# Minibinder variants against a Corynebacterium DnaB-like domain

Target, a DNA helicase DnaB-like N-terminal domain-containing protein from Corynebacterium: MPSITTFNARHVLAALMAAPHDFSSSAVKRLQANDFPNWIHQTIFKALEETLNSSTSEGGALLVQVHAHLLETGHLKDTDNGLRAELAELANIKGQPEMFASLSKILISARWRNEAKDYAERILQHIDSSETDLIAALAGLETVRQHYVRAYPFHPAASHLTPPVALPKQSTETRKEGQVGA

Starting binder, 73 residues: MSAMLEEYGFDSPEDLAANVSFDEFKYLYDKMGGPRDISALYAEFKAEHADEGFSEEELVYYFVMYVFKLEDA

The site combined nonpolar target residues (P20, F23, P97, F100, A101, F154) with charged and polar ones (D22, S26, R30, E98, S102, K105). All structures and binding effects described here were computed, not measured. Each variant was built on the reference, the best design up to that point.

## E7S, F10H, V20I, E24V

Owing to E7S, F10H, V20I and E24V, the modeled complex weakened. The binder adopted a different pose, with its I20 against target I106 and its V24 against target M99. Binder E24's salt bridge to target R30 was gone, as was binder F10's contact with target A101 and S102. Either loss could have mattered.

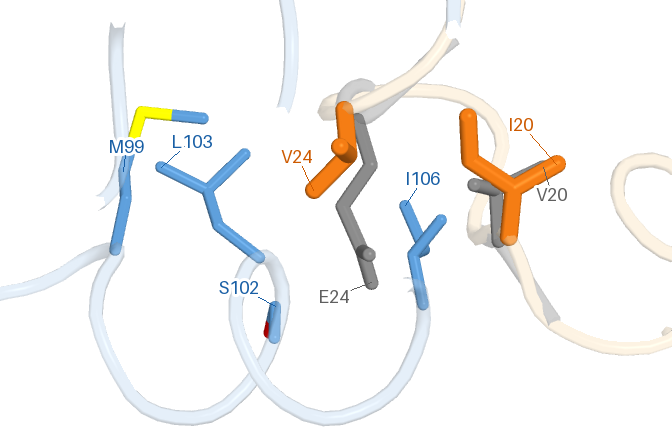
Binder E24V and V20I near target M99, S102, L103 and I106, with old side chains gray, new ones orange and target residues blue. Throughout, dashed lines are the polar contacts of just the one model drawn; the text goes by what most predictions agree on, which may be fewer bonds.

## F10Y, D15P, V20A, S21Y

With F10Y, D15P, V20A and S21Y introduced, predicted affinity fell sharply, and no reliable pose emerged. Proline could not reproduce binder D15's salt bridge to target K105 and may have strained helix 2. Tyrosine was also much bulkier than binder loop residue S21, which had hydrogen-bonded to target S26.

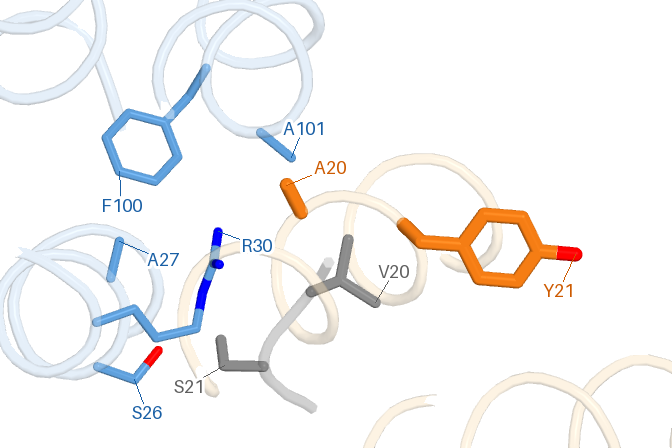
Binder S21Y and V20A with target S26, A27, R30, F100 and A101.

## S21M, E57D, E58L, Y61E

Were S21M, E57D, E58L and Y61E adopted, the target was predicted to be held far more weakly. Binder M21 touched target S26 without the serine's hydrogen bond. In binder helix 5, positions 58 and 61 left target F154, and new contacts with target P153, L161 and P164 apparently did not compensate.

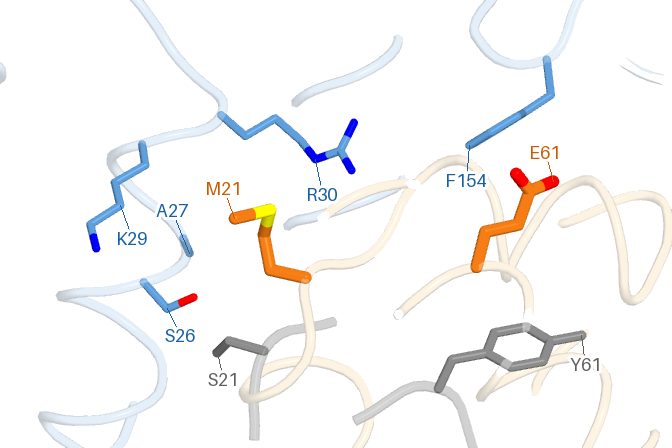
Binder S21M and Y61E with target S26, R30 and F154.

## N19H, D23I

Modeled next were N19H and D23I, which appeared to enhance binding. Binder loop residue H19 kept the asparagine's contacts with target R30 and K105 and added a hydrogen bond to the backbone of target A151. In binder helix 3, I23 removed a negative charge beside target D22 and reached target F23. Both changes plausibly helped, although the shifted pose lost the bond from binder S21 to target S26. This variant became the reference.

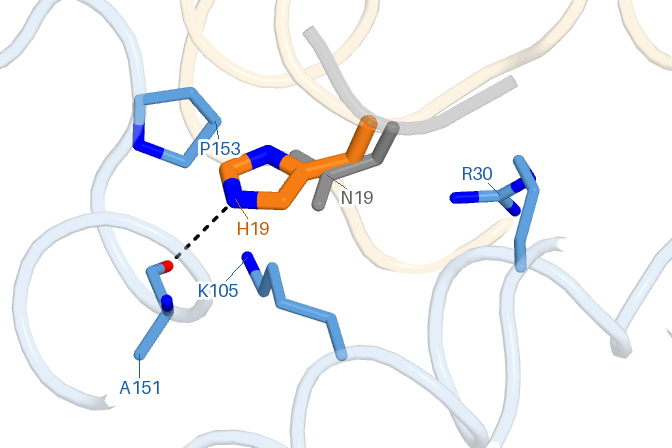
Binder N19H with target R30, K105, A151 and P153.

## E7Q, F10L, S21N, Y27E

In the presence of E7Q, F10L, S21N and Y27E, predicted binding was greatly diminished, and the binder could not be placed with confidence. Binder Y27, in helix 3, had rested against target P20, F23, P97 and E98. Glutamate probably suited this largely nonpolar patch and its acidic edge poorly, though its effect was not isolated.

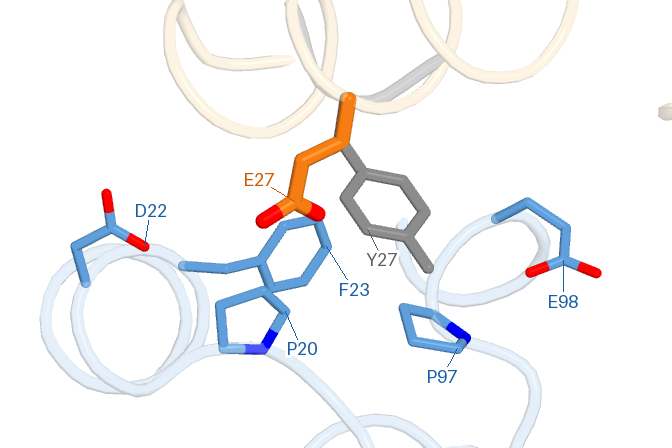
Binder Y27E with target P20, D22, F23, P97 and E98.

## F10H

Owing to F10H alone, the predicted complex weakened. Histidine still met target A101 and S102 from its binder loop, but the pose shifted and binder Y27 left target E98. The smaller, more polar ring presumably covered this surface less well than phenylalanine.

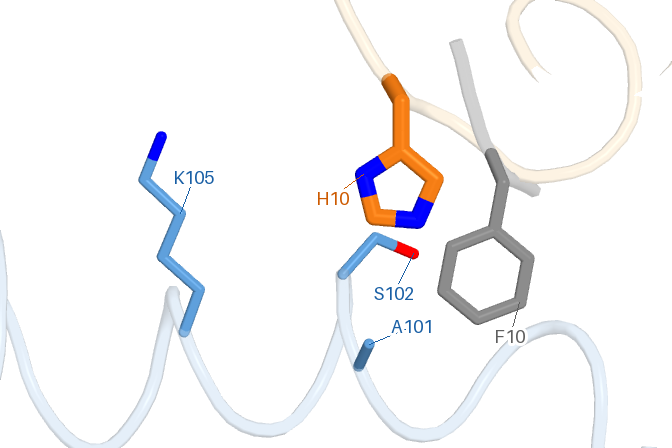
Binder F10H with target A101, S102 and K105.

## H19Q

With H19Q introduced, computed affinity fell steeply. Binder Q19 retained the backbone hydrogen bond to target R30 and the contact with target K105, but lost the bond to target A151. This lone mutation suggested that the histidine ring offered a shape and bonding geometry that a flexible amide did not.

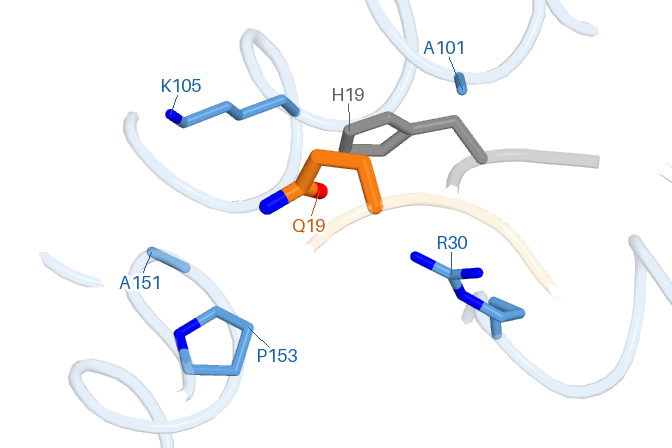
Binder H19Q with target R30, K105, A151 and P153.

## Y8H, F10Y, H19F, I23L

Were Y8H, F10Y, H19F and I23L adopted, the expected hold on the target would be much weaker. No dependable pose was found. Binder F19 kept a ring but lacked histidine's hydrogen-bonding nitrogens, while binder Y8, in helix 1 against target E98, became smaller. The individual effects could not be separated.

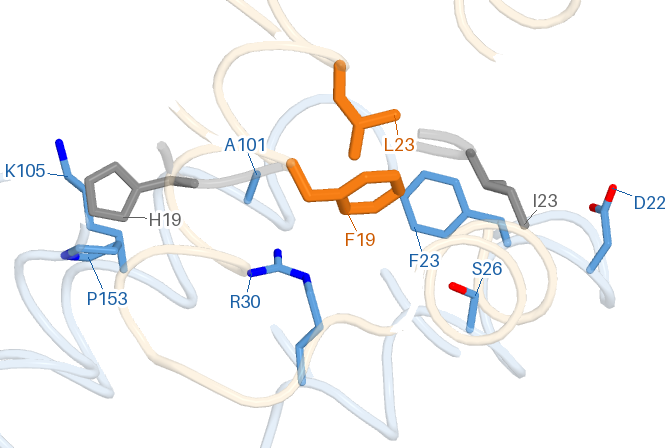
Binder H19F and I23L with target D22, F23, R30, K105 and P153.

## S21N

The model carrying only S21N indicated enhanced binding. In the reference, binder S21 merely grazed target S26 and R30, whereas N21 hydrogen-bonded to target S26. Serine made that bond in some other poses, so the longer amide may simply have reached it more readily. S21N joined the reference.

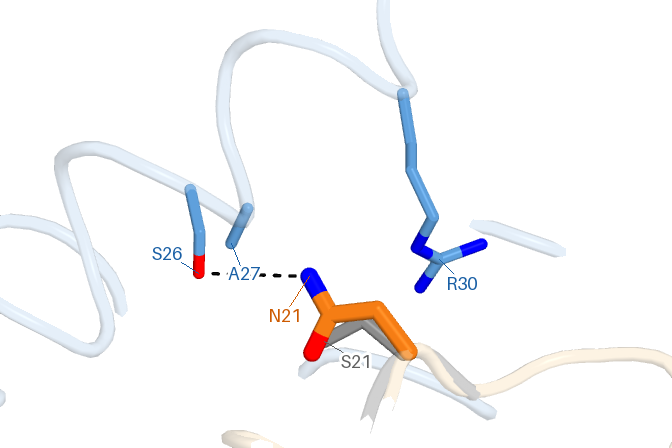
Binder S21N with target S26, A27 and R30.

## E52G, K69R

In the presence of E52G and K69R, modeled binding was diminished. Neither binder position had made lasting target contact. Binder R69 gained a salt bridge to target E177, outside the main site, while binder I23 lost contact with target D22. The contacts did not clearly explain the decline.

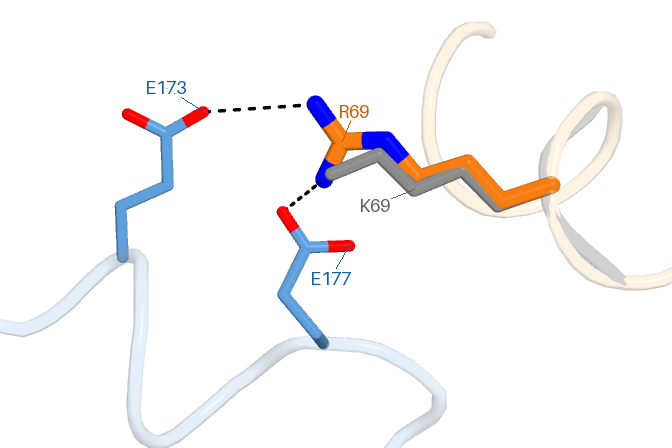
Binder K69R with target E173 and E177.

## Y8F, H19N, N21S, I23E

Owing to Y8F, H19N, N21S and I23E, the computed complex weakened greatly. Binder F8 and S21 preserved their predecessors' contacts. Binder N19, however, lost target A151 and P153, and binder E23 gave up target F23 while returning a negative charge beside target D22. These changes, which largely undid N19H and D23I, were the likelier causes.

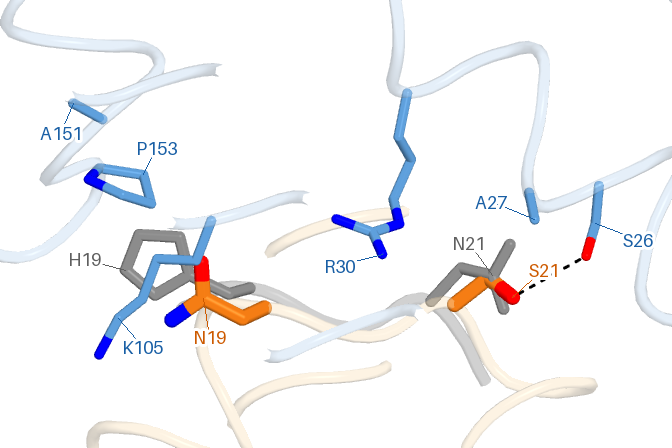
Binder H19N and N21S with target S26, R30, K105, A151 and P153.

## I23L, Y27I

With I23L and Y27I introduced, predicted affinity dropped markedly. Binder L23 kept the isoleucine's partners, but binder I27 no longer reached target P20 or F23. A new salt bridge from binder K31 to target E98 did not offset the change. Position 27 seemed to need an aromatic ring's breadth as well as nonpolar character.

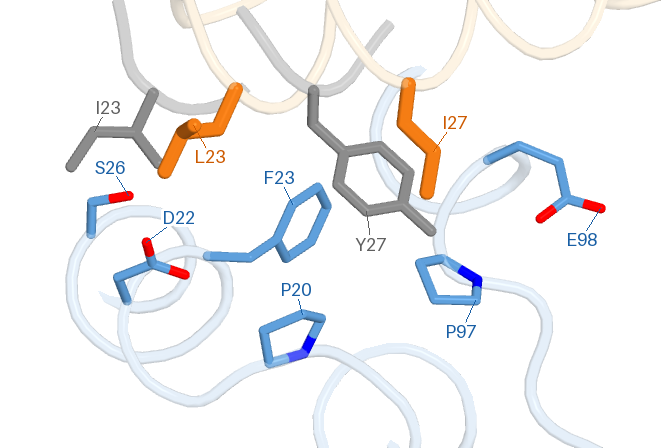
Binder Y27I and I23L with target P20, D22, F23, P97 and E98.

## E24Q, E58Q, Y61L, K69H

Were E24Q, E58Q, Y61L and K69H adopted, the target was expected to be held far more loosely. The pose was left uncertain. In helix 3, binder E24 had lain against target F23 and F100 while pairing with target R30. Glutamine kept its size but removed its charge, a plausible cost, although binder E58's contact with target F154 was also at stake.

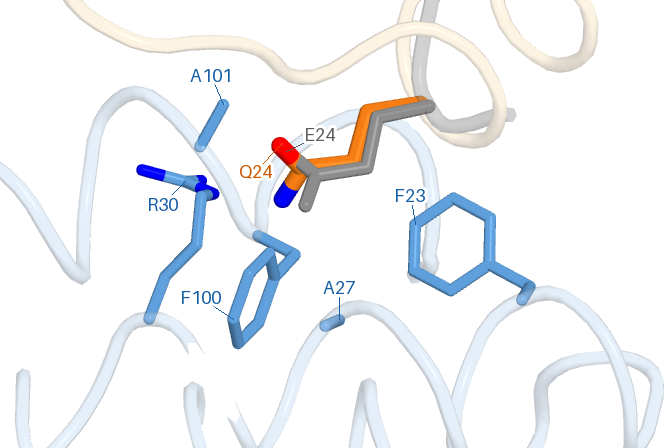
Binder E24Q with target F23, A27, R30 and F100.

## D15E, E24I, H49V, F54Q

Modeled here were D15E, E24I, H49V and F54Q, which appeared to impair binding severely and gave no trustworthy pose. Binder E15 kept the charge facing target K105, but binder I24 could not form a salt bridge with target R30. Binder H49 and F54 had no stable target contacts, though replacing them might have disturbed the fold.

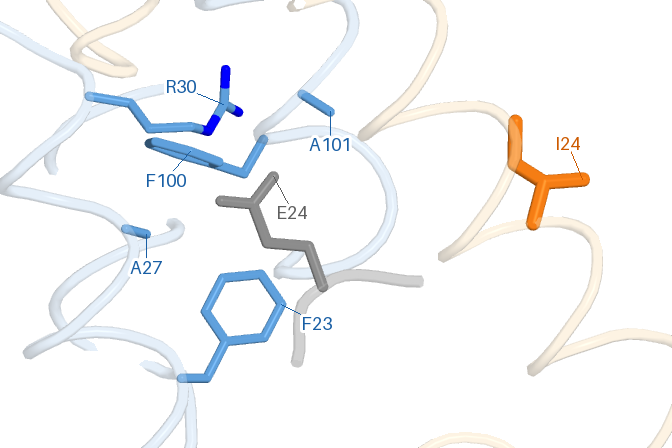
Binder E24I with target F23, A27, R30 and F100.

## E24T, F54Y, E57V, K69R

In the presence of E24T, F54Y, E57V and K69R, predicted binding was much reduced, again without a settled pose. Of these binder positions, only 24 had consistently touched the target. Valine, glutamine, isoleucine and threonine there had all accompanied declines, pointing to the lost charge opposite target R30, although none was tried alone.

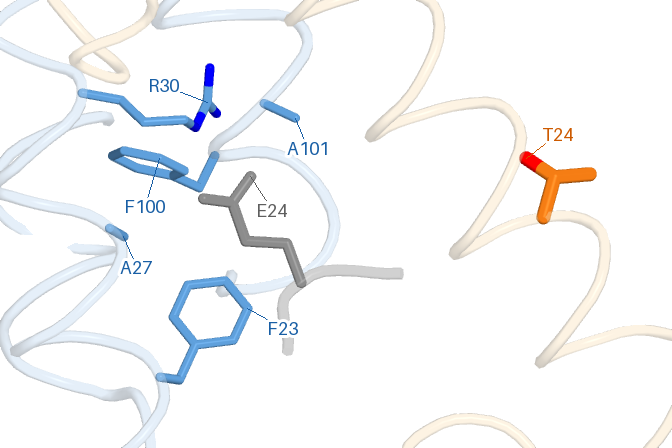
Binder E24T with target F23, A27, R30 and F100.

## A18L, L28I, E58R, Y62D

After A18L, L28I, E58R and Y62D, the modeled complex was about as strong as before. Binder L18 added contact with target F154, and binder I28 stayed against target E98. Binder R58 moved from target F154 to H155 and P156, while binder D62 hydrogen-bonded to target H155. This edge seemed to accept alternative contacts, and the reference was retained.

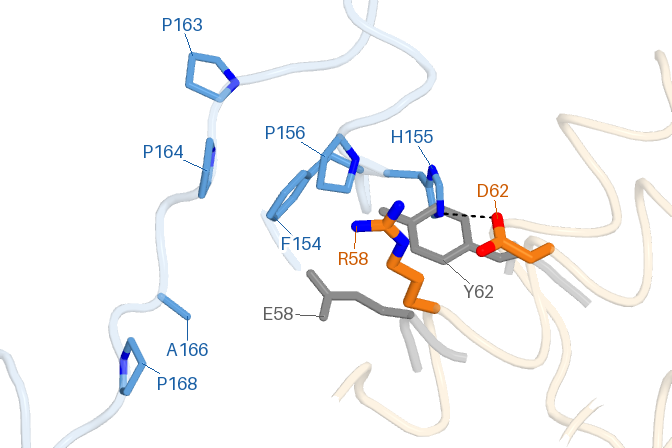
Binder E58R and Y62D with target F154, H155 and P156.

## E6K, D15E, G53E, S55D

With E6K, D15E, G53E and S55D introduced, predicted affinity rose. In helix 2, binder E15 kept the salt bridge to target K105, and its longer side chain also lay against the lysine. Binder L28 lost contact with target E98. The other mutations made no persistent target contact but could have acted through fold or charge, so D15E could not be credited alone. All were carried forward.

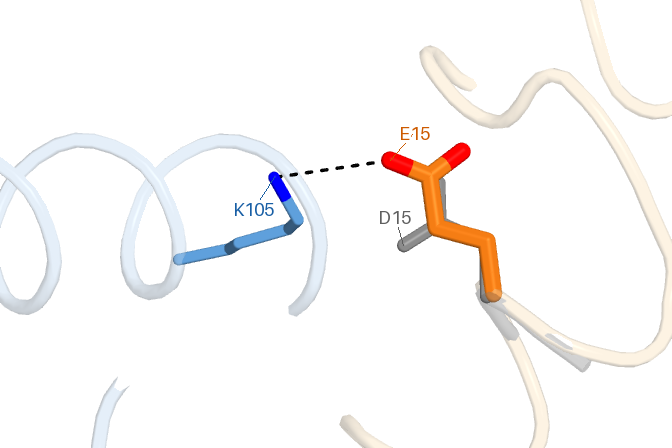
Binder D15E with target K105.

## The resulting design and what the target favored

The best design carried E6K, D15E, N19H, S21N, D23I, G53E and S55D. It was predicted to bind far better than the starting binder, with a confidently modeled interface.

Final binder: MSAMLKEYGFDSPEELAAHVNFIEFKYLYDKMGGPRDISALYAEFKAEHADEEFDEEELVYYFVMYVFKLEDA

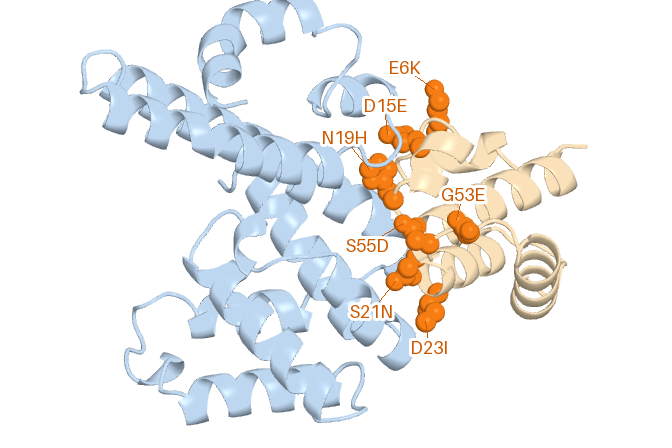
The whole final complex, with the target pale blue, the binder pale orange and side chains that differ from the start as orange spheres.

The predictions favored a binder whose helix 3 covered the surface around target F23, with nonpolar I23 beside target D22, broad aromatic Y27 across target P20, F23 and P97, and acidic E24 paired with target R30. They also favored an acid at binder position 15 for target K105. Binder Y8 and F10 supplied rings against target E98, A101 and S102, while binder E58 and Y61 met target F154 at the edge.

The clearest evidence came from lone mutations, which favored phenylalanine over histidine at binder position 10, histidine over glutamine at 19 and asparagine over serine at 21. In the final model, binder H19 touched target R30, K105 and P153 without the earlier bond to A151, so its fit may have mattered more than that bond.

The predictions argued against an acid at binder position 23, a neutral residue at 24, removing the ring at 27, or relying on peripheral contacts to make up for losses at the center.